# A minibinder for the ascorbate-specific PTS EIIA component

The target is the ascorbate-specific PTS system EIIA component from Clostridium.

Target sequence: MNFIRDLLNENNIILKAKAFNKEEAVRLAAEPLLKDGSITEEYVKDILEKINDLGPYMAIMPGVVIAHSRPGDYVLKDCISMLTLENPVEFGHEDNDPIEIIFVIGAKENTGHLDALQDLARVLINEDSVNKIKNAQNKEEIMELFM

Starting binder sequence: EEEEEEDLSEEDKEIIEKVIEIIKIMAKMAKEIEKSGNLKLAKILLKIVKKLFEKYGDLSNKVYNAFIILFDEVLKLIIKLARIEKRKKQ

Co-folded model of the target and the binder:
Amino acid sequence: MNFIRDLLNENNIILKAKAFNKEEAVRLAAEPLLKDGSITEEYVKDILEKINDLGPYMAIMPGVVIAHSRPGDYVLKDCISMLTLENPVEFGHEDNDPIEIIFVIGAKENTGHLDALQDLARVLINEDSVNKIKNAQNKEEIMELFM
Amino acid sequence: EEEEEEDLSEEDKEIIEKVIEIIKIMAKMAKEIEKSGNLKLAKILLKIVKKLFEKYGDLSNKVYNAFIILFDEVLKLIIKLARIEKRKKQ
């Protein structure tokens, strides 16, 4: 299973969102997954608690956060969302702030969780891919990139 | 969390401490790999971390958090080194 290709679609892509802080940004990115029942509000709270308690370790490269938390009962279906920010937001990461792109990943099992992170990392290695995400004007551009 | 840790037997607390020490050793290995720029070794480290995480990640919240931080740090390293390598091919 390719986590991104199989699960990312028009309904869980948000482009050029406005957020004033990291909490709002994460909540906006998670909204499609809350709406379709893939995750619970508790999953979102758990993500934000980890950022506050452990720091923004999920800021995986300059400008990009992969927001995720422990697999379990707060995730009802394997899921992903992607959000781009119109204005960059600080998550508190010394090297990778400010953030422009947020993925939210939910997985029911830890193996799937780690596989999803690796699948995203493979895409993020390509500088052209990251630039295309940052500059995307429509969801079709994003879907073509991951499909 | 401290509440979860206080419910554990002394044997379980000892195992958790040893696993945390192993995670710290692997974090130190990641820093050495970064200095050398060895992408192949970074990918090998990620595979090792993943297998240990899958086996031991559920021992406690403390262990899980240590593993996910390490996993993400090694992913960060791989992304960094791989992007540098691609730039050199151009």

All structures and effects described here come from computational prediction of the binding interface, not from measurement.

## Along the third and fourth helices

In the first candidate, predicted binding after Arg83Tyr remains comparable to that of the starting design. Near the end of the binder's fourth helix, tyrosine preserves the arginine's hydrogen bond to the backbone of target Leu124. It gives up a salt bridge with target Glu127 but reaches target Met61, apparently an even trade. Arg83 stays.

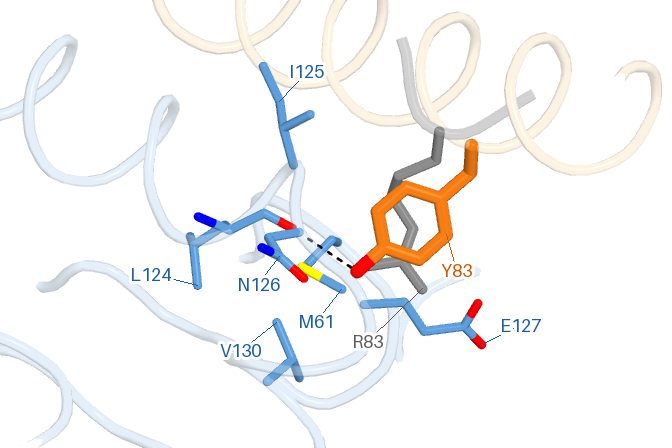
Arg83Tyr near target Met61, Leu124 and Glu127, with the old side chain in gray, the new one in orange and target residues in blue. The close-ups each come from a single predicted structure, whose polar contacts are dashed; only those that persist from model to model count as bonds in the text.

The pair Phe53Leu and Asn65Gln is predicted to destabilize binding and is dropped. In the third helix, the smaller Leu53 still meets target Leu114. In the fourth, the longer Gln65 moves its hydrogen bond from target Lys50 to target Tyr57. Either mutation could be responsible.

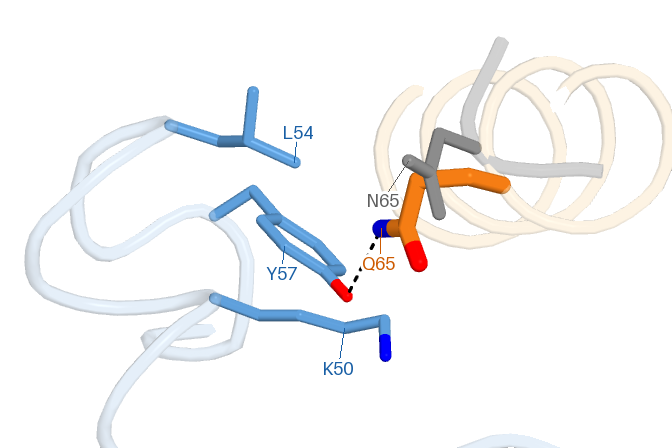
Asn65Gln with target Lys50, Leu54 and Tyr57.

Following Phe71Trp, modelled binding is essentially unaltered. The binder's phenylalanine lies against target Leu114, Leu117 and Gln118, whereas tryptophan loses touch with Leu117. A larger ring seems to offer no advantage in this patch, and Phe71 remains.

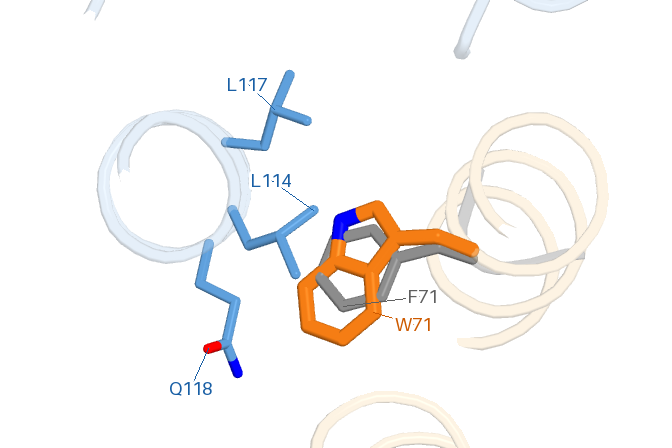
Phe71Trp with target Leu114, Leu117 and Gln118.

With Glu54Trp and Ser60Lys, predicted binding deteriorates sharply, and neither is kept. Trp54 rests on target Thr111, which the glutamate only grazed, while loop position 60 stays at the fringe of target Arg70. Farther away, binder Asp72 and Leu75 lose contact with target Ile60. The added bulk may shift the binder, though the two mutations cannot be judged separately.

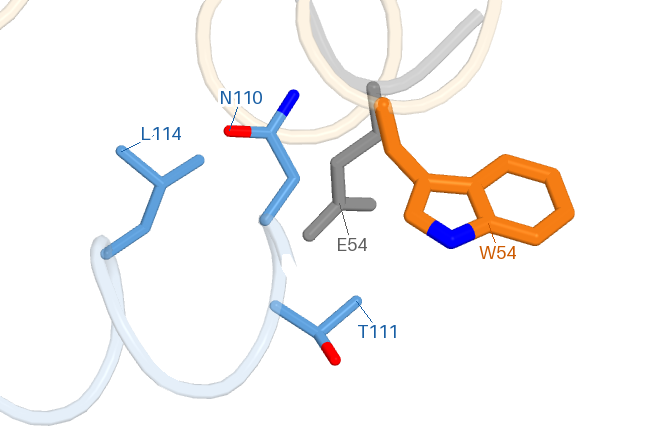
Glu54Trp with target Asn110, Thr111 and Leu114.

The combination of Ile68Met and Asp72Leu is computed to be neutral and is not adopted. Met68 exchanges target Tyr57 for Leu117. Leu72 forfeits the aspartate's hydrogen bond to target His68 but adds contact with target Met58 and Leu117. The extra nonpolar contact may just offset the lost bond.

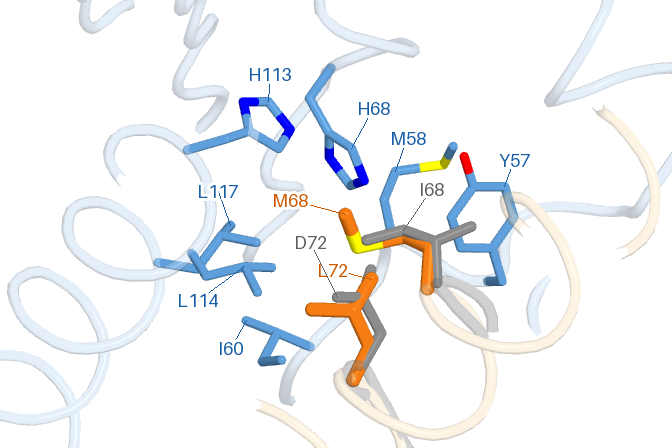
Asp72Leu and Ile68Met among target Tyr57, Met58, Ile60, His68 and Leu117.

## The target's Arg70 and Pro71

Following Tyr64Ile, predicted binding is greatly reduced. Early in the binder's fourth helix, the tyrosine ring covers both Arg70 and Pro71 of a target loop. Isoleucine reaches only Arg70, and the salt bridge from binder Asp58 to that arginine also disappears. Aromatic faces suit proline rings and arginine side chains, and a short, branched residue is probably a poor substitute.

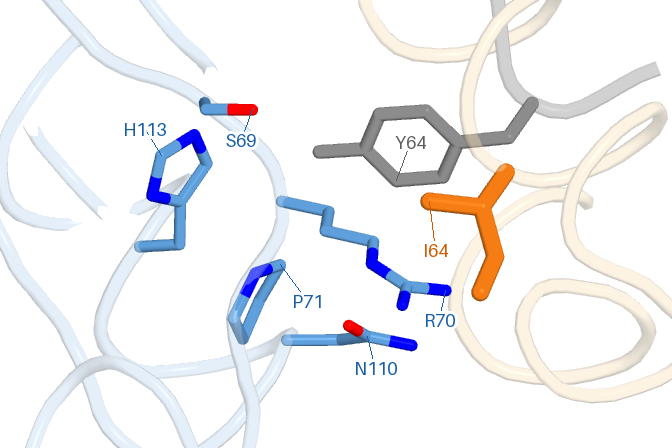
Tyr64Ile beside target Arg70 and Pro71.

Modelled binding also deteriorates after Tyr64Glu. The glutamate forms a salt bridge with target Arg70 but leaves Pro71 uncovered, and binder Ile68 loses contact with target His68. A complementary charge apparently does not make up for the ring, so Tyr64 stays.

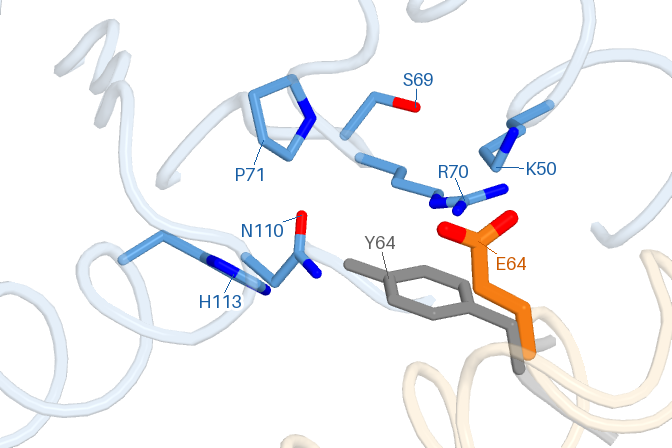
Tyr64Glu beside target Arg70 and Pro71.

## The helix around the target's Leu114 and its neighboring loops

The binder mutation Lys50Arg is predicted to stabilize binding. Like lysine, arginine lies against target Leu114, pairs with Asp115 and hydrogen-bonds to Gln118. Its broader guanidinium group also donates a hydrogen bond to the backbone of target Thr111, which may explain the gain. This candidate becomes the best design so far.

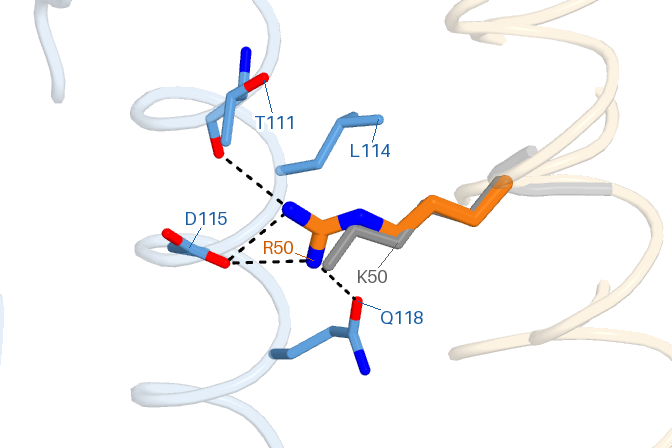
Lys50Arg with target Thr111, Leu114, Asp115 and Gln118.

Following Ile68Asp, computed binding is enhanced. Isoleucine merely rested against target Tyr57 and His68, whereas aspartate hydrogen-bonds to both and to target His113. These side chains all carry polar groups, so a carboxylate plausibly satisfies partners that a hydrocarbon cannot. Asp68 joins Arg50 in the best design so far.

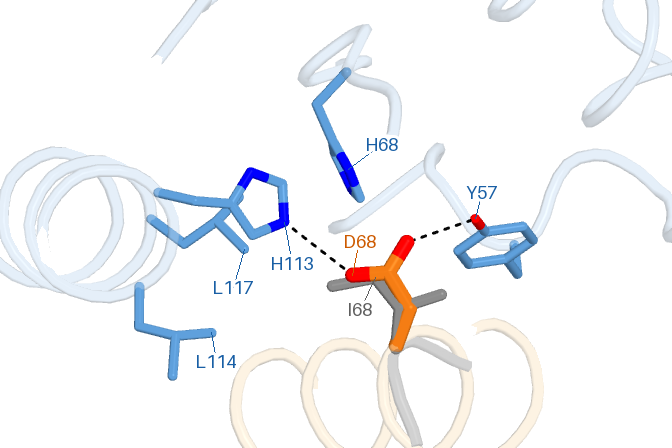
Ile68Asp among target Tyr57, His68 and His113.

After Asn61His and Tyr64Met, predicted binding deteriorates, and the pair is discarded. His61 touches target Arg70 without the asparagine's hydrogen bond, Met64 misses target Pro71, and binder Asp58 loses its salt bridge to Arg70. The result fits the earlier losses on removing the ring at position 64, although His61 may share the cost.

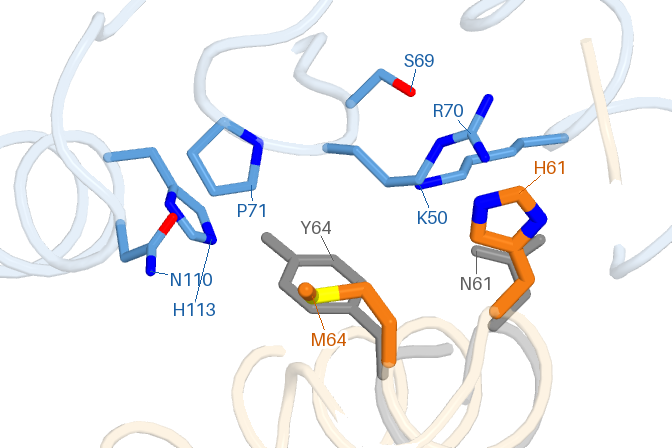
Tyr64Met and Asn61His near target Arg70, Pro71 and Asn110.

Together, Glu54Leu and Tyr64Phe are predicted to be stabilizing. Binder Leu54 spreads across target Asn110, Thr111 and Leu114, where glutamate met only Leu114. Phe64 still covers target Arg70 and Pro71. It lacks the hydrogen bond that tyrosine had recently acquired to Asn110, but binder Asp58 now supplies one. Binder Arg50 loses its bond to the Thr111 backbone. Neither mutation can be credited alone, and both enter the best design so far.

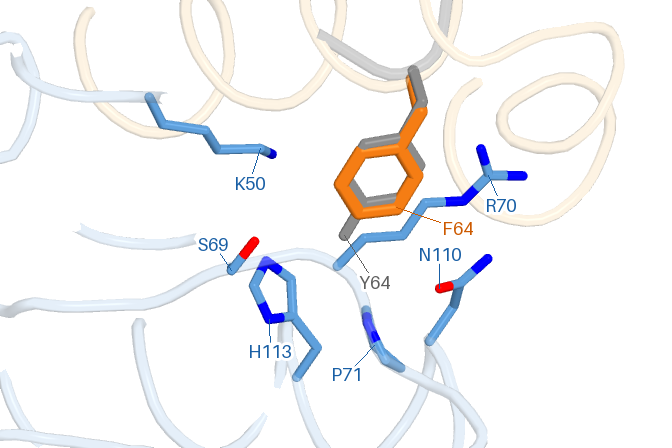
Tyr64Phe near target Arg70, Pro71 and Asn110.

## The fourth helix from position 68 onward

Following Leu75Ile and Arg87Lys, modelled binding is about the same as in the best design so far. Ile75 keeps target Ala121 and trades Leu117 for Gln118, while Lys87 gives up the salt bridge with target Glu127. That bridge may matter little, perhaps because binder Arg83 also pairs with Glu127. Neither mutation is retained.

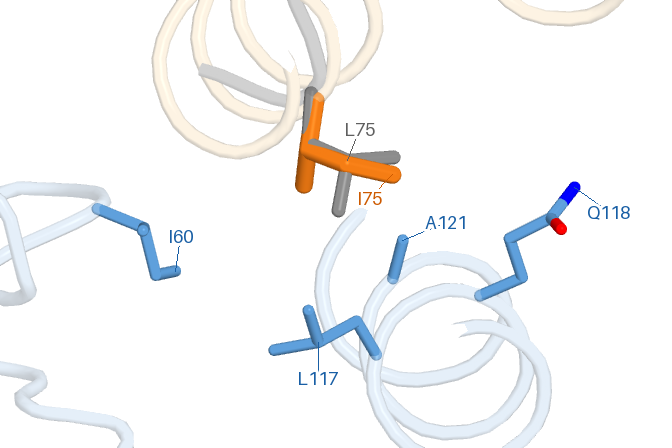
Leu75Ile with target Ile60, Leu117, Gln118 and Ala121.

Predicted binding after Asp68Gln remains comparable. Glutamine keeps the hydrogen bond to target His113 and lies against target Tyr57 and His68 instead of bonding to them. A negative charge therefore seems dispensable here, at least when a polar group remains. Asp68 stays.

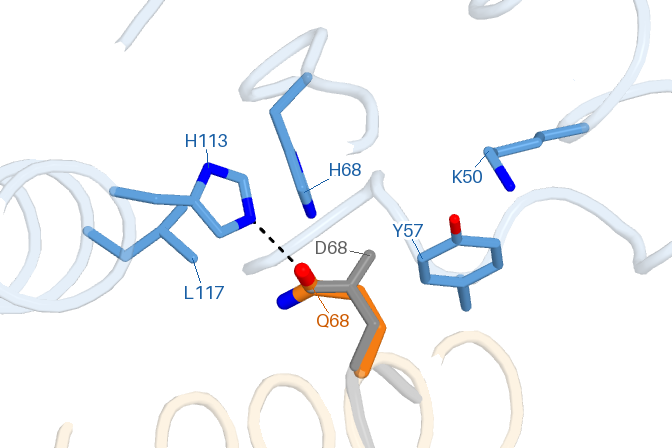
Asp68Gln among target Tyr57, His68 and His113.

The pair Asp68Leu and Lys76Trp is computed to be strongly destabilizing and is rejected. Leu68 cannot hydrogen-bond to target Tyr57, His68 or His113. Trp76 gains contact with target Met61 and Pro62 but loses the lysine's bond to His93, and binder Ile79 comes away from target Ile60, Met61 and Leu124. Lost polar bonds and crowding by tryptophan could both contribute.

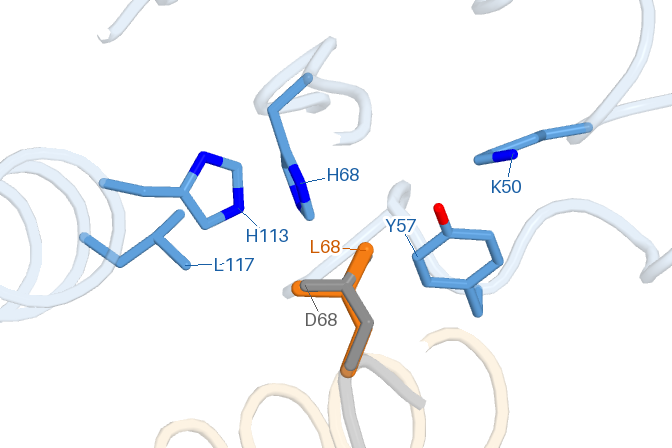
Asp68Leu among target Tyr57, His68 and His113.

## The target's Asn110, Thr111 and Leu114

Following the binder mutation Leu54Ile, predicted binding is essentially unaltered. Isoleucine no longer reaches target Asn110 but holds on to Thr111 and Leu114, suggesting that either aliphatic shape serves. The binder keeps Leu54.

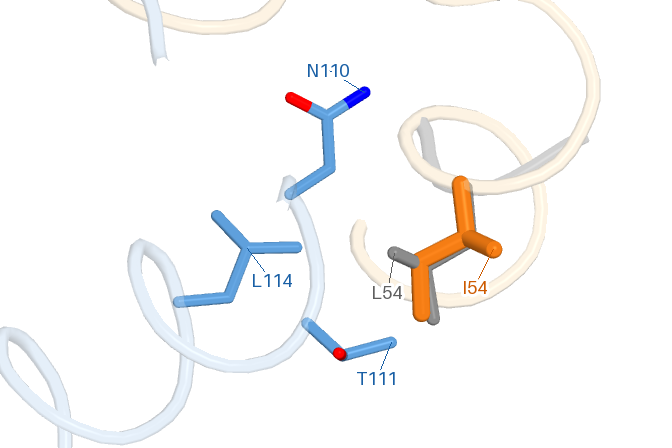
Leu54Ile with target Asn110, Thr111 and Leu114.

With Glu4Ile and Leu54Lys, modelled binding deteriorates, and both are dropped. Position 4, in the binder's first helix, has no lasting contact with the target in either form. Lys54 leaves target Asn110 and Leu114 and only brushes Thr111, while binder Phe64 slips off target Pro71. The lysine is the likelier cause, although it is not tested alone.

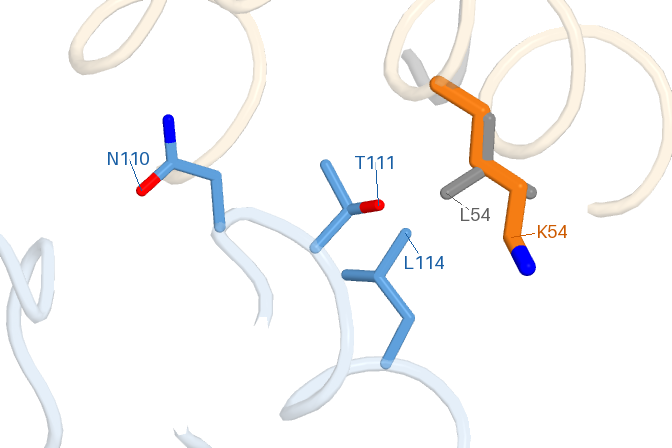
Leu54Lys with target Asn110, Thr111 and Leu114.

## What the target asks of a binder

The best design overall carries Lys50Arg, Glu54Leu, Tyr64Phe and Ile68Asp. It is predicted to bind far better than the starting design, with a confidently modelled interface.

Final binder sequence: EEEEEEDLSEEDKEIIEKVIEIIKIMAKMAKEIEKSGNLKLAKILLKIVRKLFLKYGDLSNKVFNAFDILFDEVLKLIIKLARIEKRKKQ

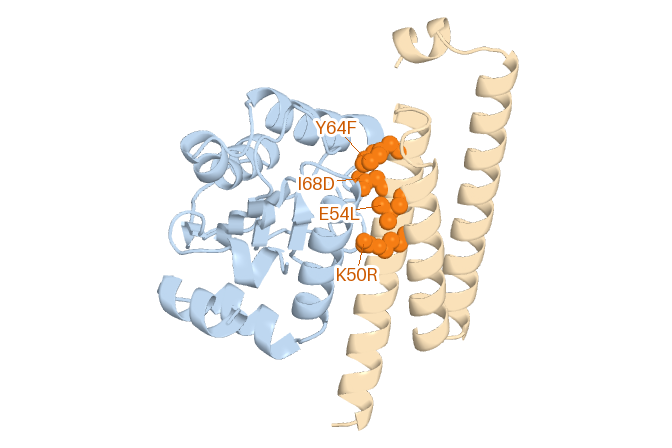
The final complex, with the target in pale blue, the binder in pale orange and side chains that differ from the start as orange spheres.

On the binder's third helix, the predictions favor arginine at position 50, facing target Asp115 and Gln118, and leucine or isoleucine at 54, against target Thr111 and Leu114. Tryptophan and lysine at 54 both fare poorly, though each is tried only alongside another mutation.

On the fourth helix, they favor an aromatic ring at 64, spanning target Arg70 and Pro71, with binder Asp58 and Asn61 providing polar partners for that arginine. At 68 they favor aspartate or glutamine, able to hydrogen-bond within the cluster of target Tyr57, His68 and His113.

The rest of the modelled interface is largely inherited from the start. Binder Phe53, Phe71, Leu75 and Ile79 cover nonpolar target residues, including Leu114, Leu117, Ala121, Ile60 and Met61. Binder Asp72, Lys76 and Arg83 pair with target His68, His93 and Glu127, respectively.

The predictions argue against removing the ring at 64, even for a salt bridge, and against making 68 nonpolar where a hydrogen-bonding side chain can fit. Bulk for its own sake is not rewarded either: no candidate that introduces tryptophan, at 54, 71 or 76, improves predicted binding.